User: An aspartate on a helix of the bacterial ribonuclease VapC lies beside a patch of hydrophobic side chains, and a nanobody is modelled over both. What holds the two proteins together?

The target is: MNILVYAFREDCKDHEQYHTWLIDRLRGDEPVGYNGVIDSNFVRIVTQPKIFQPPSEPETAFTFLRDVRSAPVSTLVQEGPRHWEIFERLCLKAGARANLVPDAYIAALAMENGATLYTADRGFARFPGLRRQHPLEDI

The starting nanobody is: QVQLQESGGGLVQAGGSLRLSCVASGRTLSYSRDVWFRQAPGKERKFVAAIILATIIYAESVKGRFTISRDNAKNTVHLQMNSLKPEDTAVYYCHSESYSTGKEYWGKGTQVTVSS

The predicted pose of the binder on its target:
């Protein structure tokens, strides 16, 4: 589950903690990366009536993303020349299939950019070489 | 039902200070876009200051004199107003927009009068 979802939806478990965490990161001095794949998946999830009742309106989801992206430390993280090679290797080495393929894509994005992936999804532990951390579990 | 209530207004001499508070009942303000507006008699409502996630924005006319802040524990947004001028005289309204629902909430306003 995208941690932006937890920071956005008040009815998510530990929402207040994720929201506070996000605010603290955005007010800090370290860059916070954003990407269209991650953000589009956020919009998909929060507008899904099978997941949230009532589902969010797309306008509120995009307003939240715009405000996050506008923070001074927010920076665009994009696929570079080596992303595809890393992505392929992660898929083959970790056996990523179907629903795990998007996770490998995101992992490769973080690895190519030297970034730490903040996620509550323990499934990312399968990707060798990925630096990851749970937002609510400090070093 | 969510209700916003402003307080801290009053009469003050030019150069003085006031601290406005906006308290929400029924919901936490920390999950919203929070804005102060003001409306002078016979004028349109104007933006004063906002706190939007990590970003704080001020109208140019109040920059350096006013400070917006949020106290999540008390579910309160504050507007500290220093070096007040007669042109700051207005009814001050707090406004909140929930990220998750998109619902907007307005307070009833609090009068600020700055005399020379």
């Amino acid at each position: 589950m995208n941690i932006l979802v937890y920071a956005f939806r008040e009815d998510c478990k530990d929402h207040e903690q994720y929201h506070t965490w996000l605010i603290d990161r955005l007010r800090g001095d370290e860059p916070v990366g954003y990407n269209g794949v991650i953000d589009s998946n956020f919009v998909r999830i929060v507008t899904q009536p099978k997941i949230f009742q009532p589902p969010s309106e797309p306008e509120t989801a995009f307003t939240f993303l715009r405000d996050v992206r506008s923070a001074p430390v927010s920076t665009l993280v994009q696929e570079g020349p080596r992303h595809w090679e890393i992505f392929e290797r992660l898929c083959l080495k970790a056996g990523a299939r179907a629903n795990l393929v998007p996770d490998a894509y995101i992992a490769a994005l973080a690895m190519e950019n030297g970034a730490t992936l903040y996620t509550a999804d323990r499934g990312f532990a399968r990707f060798p070489g990925l630096r990851r951390q749970h937002p609510l579990e400090d070093i | 039902q969510v209700q916003l209530q402003e307080s801290g207004g009053g009469l003050v001499q030019a150069g003085g200070s006031l601290r406005l508070s906006c308290v929400a009942s029924g919901r936490t303000l920390s999950y919203s876009r929070d804005v102060w507006f003001r409306q002078a008699p016979g004028k349109e409502r104007k933006f004063v200051a906002a706190i939007i996630l990590a970003t704080i924005i001020y109208a140019e006319s109040v920059k350096g004199r006013f400070t917006i802040s949020r106290d999540n524990a008390k579910n309160t947004v504050h507007l500290q107003m220093n070096s007040l001028k007669p042109e700051d005289t207005a009814v001050y309204y707090c406004h909140s927009e929930s990220y998750s629902t998109g619902k907007e909430y307005w307070g009833k306003g609090t009068q600020v009068t700055v005399s020379s």

Reply: Every structure and effect here is a prediction, with no binding measurements behind it. Numbering runs sequentially along each chain, without an antibody scheme.

That aspartate is the target's Asp67. It forms a salt bridge with the binder's Arg33 and a hydrogen bond with its Tyr99, which also rests on the target's Phe8, Thr63 and Phe64. The binder's CDR2 covers the hydrophobic patch, while CDR1 reaches the target's Glu10 and His19. Each candidate is compared with the incumbent, the best design so far.

User: The binder's Ser100, in CDR3, only grazes the target's Phe8, Arg9, Glu10, Ser56 and Thr60. Will the target be bound less tightly after Ser100Asn?

Reply: No, about equally tightly in the prediction, so the starting design remains the incumbent. Asparagine settles against the target's Glu10, but one small, neutral, polar side chain seems to serve as well as another.

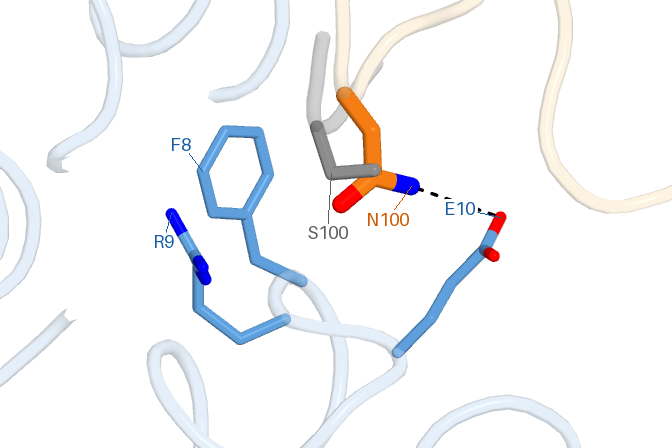
Ser100Asn by the target's Phe8, Arg9 and Glu10, with the old side chain gray, the new one orange and target residues blue. The close-ups each come from a single predicted structure, whose polar contacts are dashed; some don't hold up in repeat predictions, and the text doesn't count them.

User: Tyr31, in the binder's CDR1, lies against the target's Glu10, His15, Glu16 and His19. How would you characterise the impact of Tyr31Arg on the bound state?

Reply: The modelled bound state is essentially unaltered, and the incumbent stays. Arginine only brushes the target's His19 and Ile23. Attraction to the nearby glutamates may offset the lost ring packing, though no salt bridge appears.

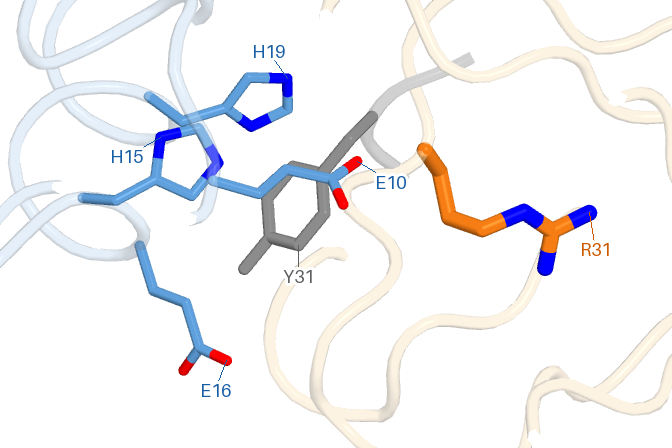
Tyr31Arg with the target's Glu10, His15, Glu16 and His19.

User: The binder's Ile52, in CDR2, rests on the target's Asp67. I'm worried Ile52Leu might wreck binding. Should I be?

Reply: No, it is predicted to enhance binding, and this candidate becomes the incumbent. Leucine touches the same aspartate. Elsewhere, the binder's Ser100 now packs against the target's Glu10, and its Ala54 leaves the target's Arg27. Moving the side chain's branch away from the backbone may let the loop sit more comfortably.

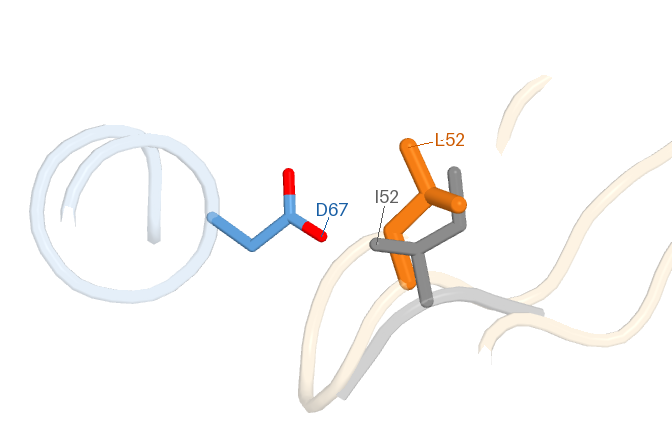
Ile52Leu beside the target's Asp67.

User: Thr55, in the binder's CDR2, skims the target's Ser70, Ala71 and Pro72. Is Thr55Pro a favourable change?

Reply: No, it is predicted to be strongly unfavourable and is dropped. No reliable binding arrangement emerges. Proline restricts the backbone and removes its amide hydrogen, which could distort the turn that presents the binder's Leu53 and Ala54.

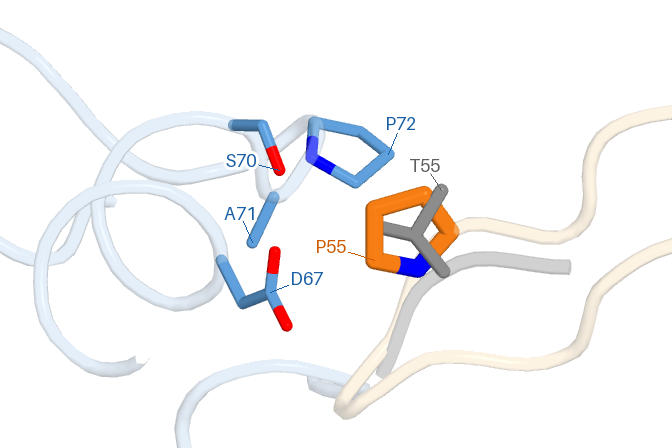
Thr55Pro with the target's Asp67, Ser70, Ala71 and Pro72.

User: The binder's Ser100 now leans on the target's Glu10. Will the target be bound less tightly after Ser100Gly?

Reply: Yes, less tightly by prediction, so serine stays. Glycine loses that contact and just skirts the target's Phe8, Arg9, Ser56 and Thr60. Since asparagine is tolerated, the position probably benefits from a side chain that reaches the target's loop.

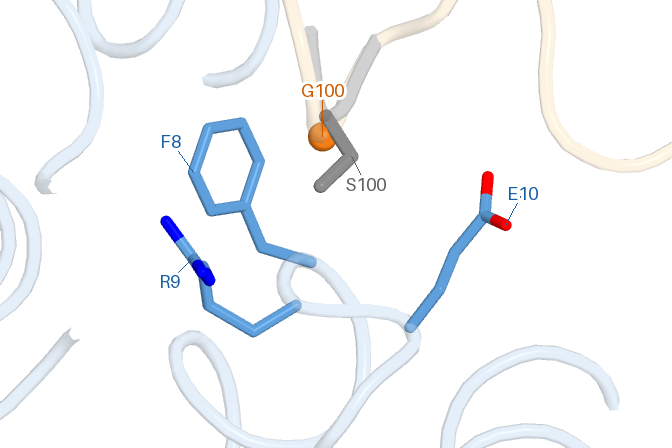
Ser100Gly near the target's Phe8, Arg9 and Glu10.

User: Leu53, in the binder's CDR2, nestles among the target's Ile23, Phe64, Asp67 and Val68. What does Leu53Trp do to the bound state?

Reply: It is predicted to destabilise it severely, and leucine is kept. The candidate cannot be placed on the target with confidence. Tryptophan suits hydrophobic surroundings, but its rigid double ring is probably too big for this hollow between helices.

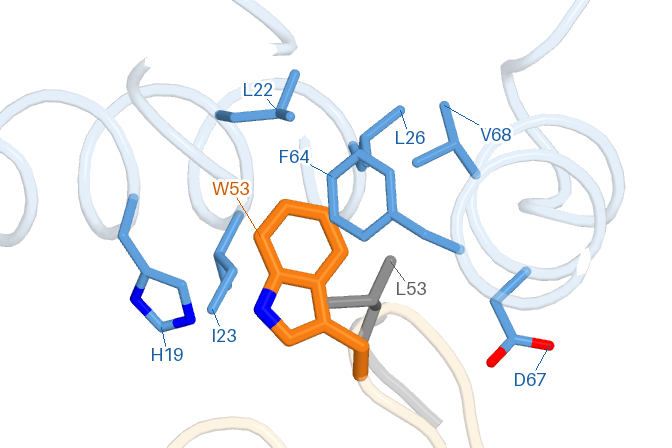
Leu53Trp among the target's His19, Leu22, Ile23, Leu26, Phe64, Asp67 and Val68.

User: The binder's Asp34, in CDR1, has no lasting contact with the target. Should I worry about Asp34Asn?

Reply: No, binding is expected to improve, making this the new incumbent. Asparagine also stays clear of the target, and the binder's Arg33 now lies near the like-charged target Arg66. These contacts don't explain the gain. Removing a negative charge may help in approaching a largely acidic site.

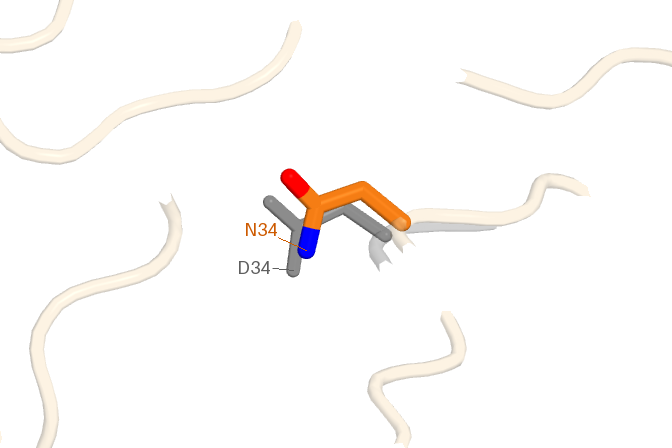
Asp34Asn, with no target residue close enough to draw.

User: Ser32, in the same binder loop, also lacks a steady contact. Is Ser32Gly favourable?

Reply: It is predicted to be neutral, so the incumbent stands. Glycine stays off the target too, and although the binder's Leu53 picks up the target's Leu26, no clear benefit follows.

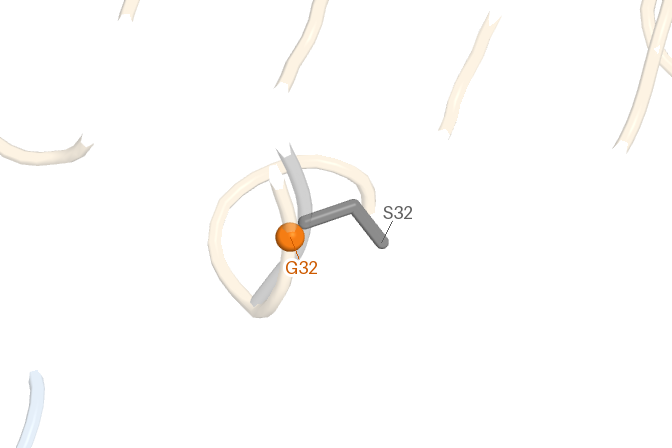
Ser32Gly, with no target residue within drawing range.

User: The binder's Ile56, in CDR2, doesn't consistently touch the target. Will Ile56Pro loosen binding?

Reply: No, the prediction is tighter binding, and this candidate takes over as incumbent. Proline makes no steady contact itself, but the binder's Leu53 gains the target's Leu26 while its Arg33 loses packing on the target's Thr63. The Leu26 contact also appears with Ser32Gly, so it is unlikely to be the whole explanation. Proline may stiffen the loop in a useful shape here, unlike at position 55.

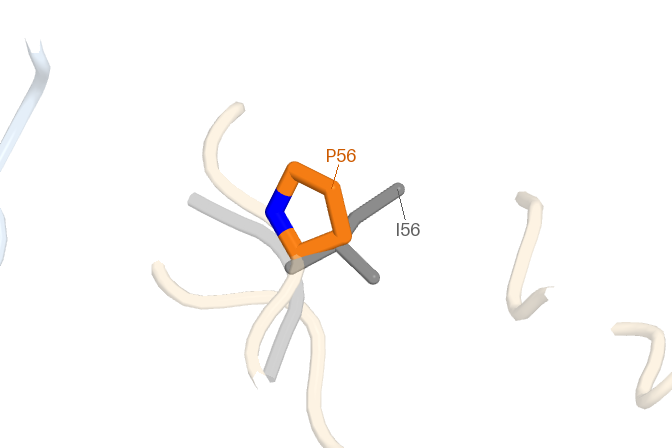
Ile56Pro, with no target residue near enough to show.

User: The binder's Arg33 forms its salt bridge with the target's Asp67 while sitting near the target's Arg66. How does Arg33Lys affect the bound state?

Reply: The modelled bound state is greatly destabilised, so arginine stays. Lysine hardly reaches the target's Asp67, and the salt bridge is gone. Positive charge alone seems insufficient: arginine's longer reach and flat guanidinium group probably provide the geometry this carboxylate needs.

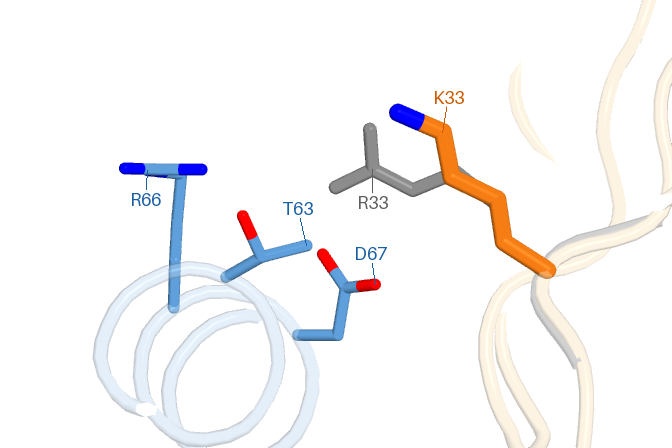
Arg33Lys with the target's Thr63, Arg66 and Asp67.

User: The binder's Arg27, in CDR1, forms a salt bridge with the target's Glu10, which its Ser100 also touches. Its Tyr99, in CDR3, packs against the target's Phe8, Thr63, Phe64 and Asp67, hydrogen bonding to the last. Might Arg27Thr/Tyr99Trp/Ser100Gly wreck binding?

Reply: Yes, binding is predicted to worsen sharply, and none is kept. Threonine makes no steady contact. Tryptophan lies on the target's Phe8, Thr60, Thr63 and Phe64 but loses Asp67, and the binder's Arg33 loses its salt bridge there too. The binder's Leu53 also leaves the target's Val68.

New hydrogen bonds do appear: from the glycine backbone to the target's Phe8, Arg9, Glu10 and Ser56, from the binder's Tyr31 to the target's Glu16, and from the backbone of binder residues 53 and 54 to the target's Asp67. They apparently cannot replace the lost anchors. Ser100Gly is unfavourable alone, but the larger loss cannot be assigned to one substitution.

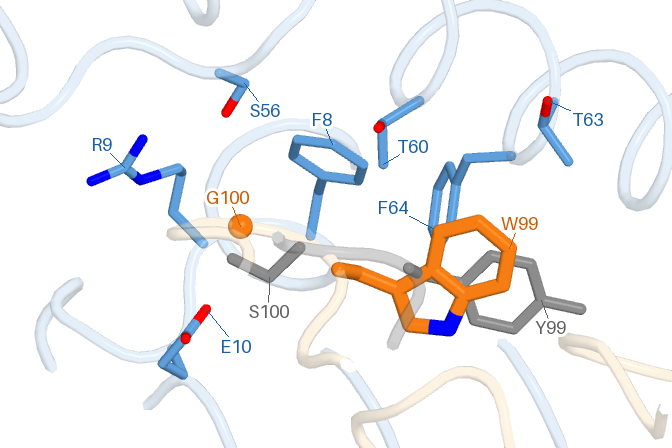
Tyr99Trp/Ser100Gly with the target's Phe8, Arg9, Glu10, Ser56, Thr60, Thr63 and Phe64.

User: In the incumbent, the binder's Tyr31 covers the target's Glu10, His15 and His19. Is Tyr31His favourable?

Reply: No, it is computed to be unfavourable, and tyrosine remains. Histidine keeps the target's His19 and hydrogen bonds to its Glu16, while the binder's Ser100 gains a hydrogen bond to the target's Glu10. However, the smaller ring no longer packs on that glutamate or the target's His15. It may offer neither tyrosine's coverage nor arginine's dependable positive charge.

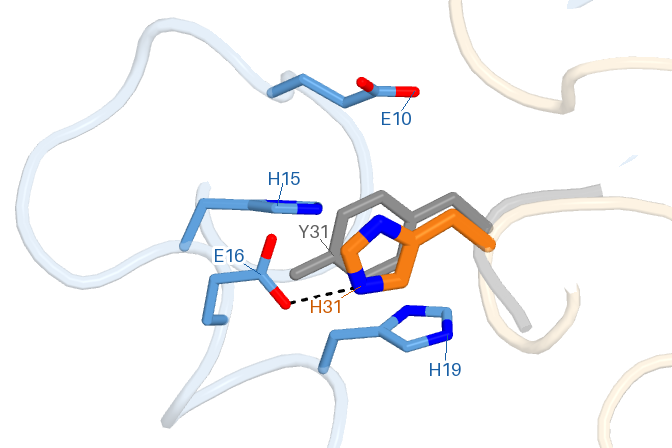
Tyr31His with the target's Glu10, His15, Glu16 and His19.

User: The binder's Ser32 is off the target, its Arg33 pairs with the target's Asp67 near Arg66, and its Leu52 rests on that same aspartate. Will the target be bound less tightly after Ser32Gly/Arg33Pro/Leu52Ile?

Reply: Yes, far less tightly by prediction, with no dependable docking, so the incumbent holds. Proline cannot form the salt bridge, making it a likely culprit given the lysine result. But the candidate also undoes the helpful leucine, and the effects aren't separated.

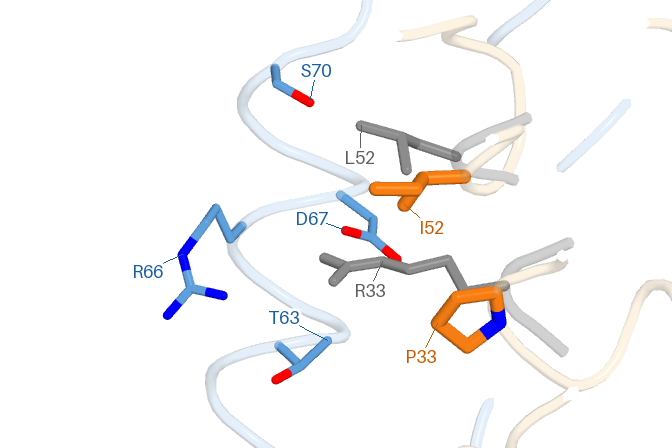
Arg33Pro/Leu52Ile with the target's Thr63, Arg66, Asp67 and Ser70.

User: With the binder's Leu52 still against the target's Asp67, what impact does Leu52Gly have on the bound state?

Reply: Heavy destabilisation is predicted, and leucine stays. The complex takes on no trustworthy arrangement. Glycine removes the packing and frees the backbone, so a bulky side chain here probably both covers the target and supports CDR2.

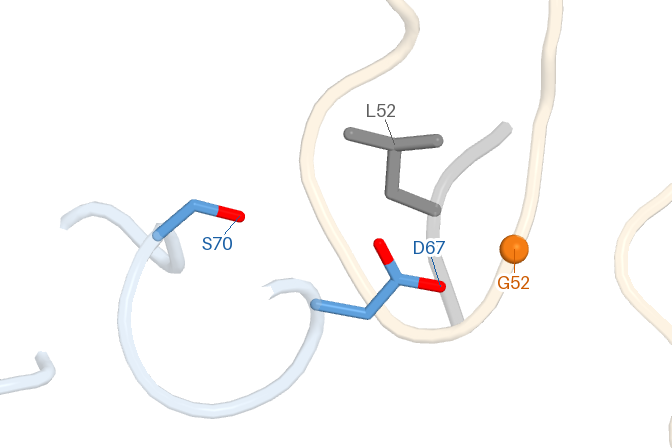
Leu52Gly near the target's Asp67 and Ser70.

User: The binder's Leu53 now touches the target's Ile23, Leu26, Phe64, Asp67 and Val68. Should Leu53Val worry me?

Reply: Yes, binding is predicted to weaken, so it isn't adopted. Valine loses the target's Ile23 and Val68 while keeping the rest. The binder's Ala54 picks up that isoleucine, but the shorter valine probably leaves the hollow underfilled.

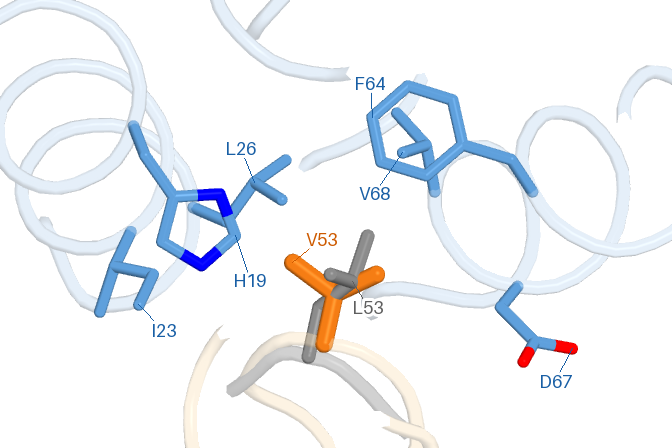
Leu53Val among the target's His19, Ile23, Leu26, Phe64, Asp67 and Val68.

User: Is Leu53Ile favourable, replacing the same leucine in that hollow?

Reply: No, the prediction is unfavourable, and the incumbent is unchanged. Isoleucine holds the target's Leu26, Phe64, Asp67 and Val68 but misses Ile23. The binder's Ala54 trades the target's Leu26 for that residue. As the two side chains are the same size, shape seems to matter: branching next to the backbone, as valine also does, shortens the reach.

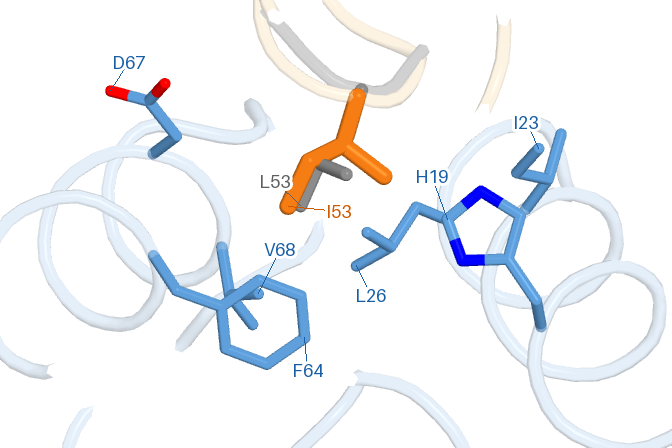
Leu53Ile among the target's His19, Ile23, Leu26, Phe64, Asp67 and Val68.

User: The binder's Ser32 and its CDR3 residue Glu97 make no steady contact, and its Ser100 touches the target's Glu10. Will Ser32Gly/Glu97Arg/Ser100Asp loosen binding?

Reply: No, binding is predicted to tighten, and all three enter the incumbent. Glycine remains off the target, while the binder's Arg97 forms a salt bridge with the target's Glu59. The binder's Asp100 packs against the target's Arg9 and Glu10, forms a salt bridge with the arginine and hydrogen bonds to the glutamate's backbone. Its own backbone bonds to the target's Thr60.

The new charge pairs plausibly outweigh repulsion between that aspartate and the target's Glu10 and Asp11, though this candidate alone cannot apportion the credit.

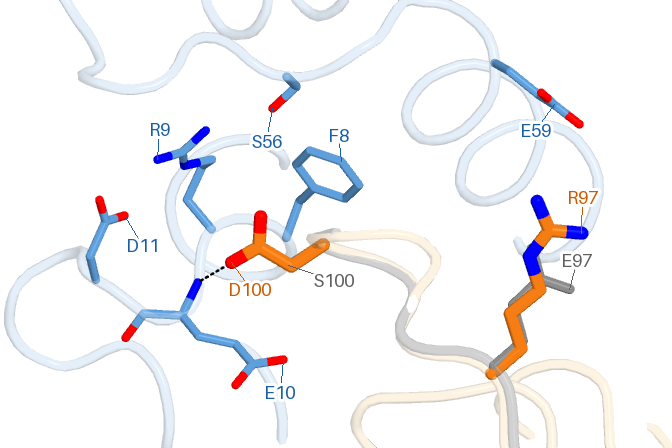
Glu97Arg/Ser100Asp with the target's Phe8, Arg9, Glu10, Asp11, Ser56 and Glu59.

User: The binder's Asp100 pairs with the target's Arg9 but sits near its acidic Glu10 and Asp11. How would you characterise the impact of Asp100Ser?

Reply: The predicted bound state is destabilised, so aspartate stays. Serine keeps only the packing on the target's Glu10. The binder's Ser98 gains a hydrogen bond to that glutamate, and its Thr55 loses the target's Pro72. This reversal shows that the aspartate itself contributes, probably through its salt bridge and hydrogen bonds. The contribution of the binder's Arg97 is not isolated.

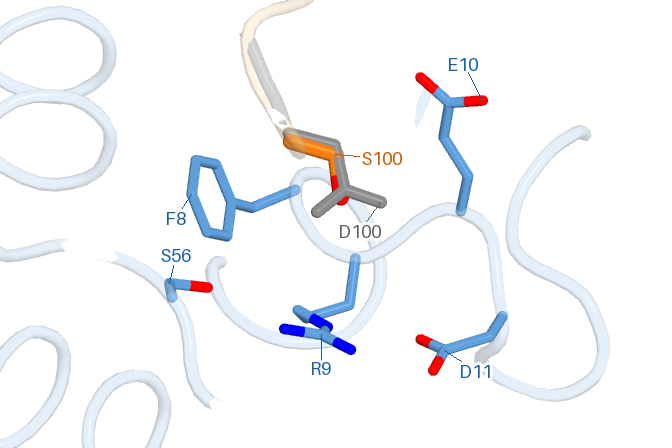
Asp100Ser with the target's Phe8, Arg9, Glu10, Asp11 and Ser56.

User: Which design comes out best, and what does this target want?

Reply: The best carries Ser32Gly/Asp34Asn/Ile52Leu/Ile56Pro/Glu97Arg/Ser100Asp. It is predicted to bind far better than the start, with a confidently modelled interface.

Its sequence is: QVQLQESGGGLVQAGGSLRLSCVASGRTLSYGRNVWFRQAPGKERKFVAAILLATPIYAESVKGRFTISRDNAKNTVHLQMNSLKPEDTAVYYCHSRSYDTGKEYWGKGTQVTVSS

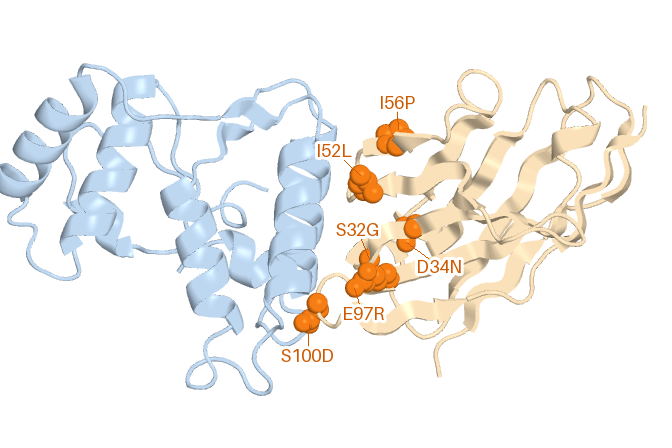
The whole final complex, with the target pale blue, the binder pale orange and side chains that differ from the start as orange spheres.

The predictions favour a binder built around the target's Asp67, with arginine at binder position 33 for the salt bridge and leucine at 52 for packing. Leucine at 53 best fills the hollow formed by the target's Ile23, Leu26, Phe64 and Val68, and aspartate at 100 suits the target's Arg9. Tyrosine at 31 covers the target's His15 and His19, though arginine fares similarly. Away from direct contact, asparagine at 34 and proline at 56 are favoured.

The best design also uses Tyr99 against the target's Phe8, Phe64 and Asp67, and arginines at 27 and 97 against the target's Glu10 and Glu59 respectively, although none of these binder positions is tested alone.

The predictions argue against lysine at binder position 33, histidine at 31, glycine at 52 or 100, proline at 55, and tryptophan, valine or isoleucine at 53. They also disfavour giving up the interactions with the target's Asp67 in exchange for hydrogen bonds elsewhere.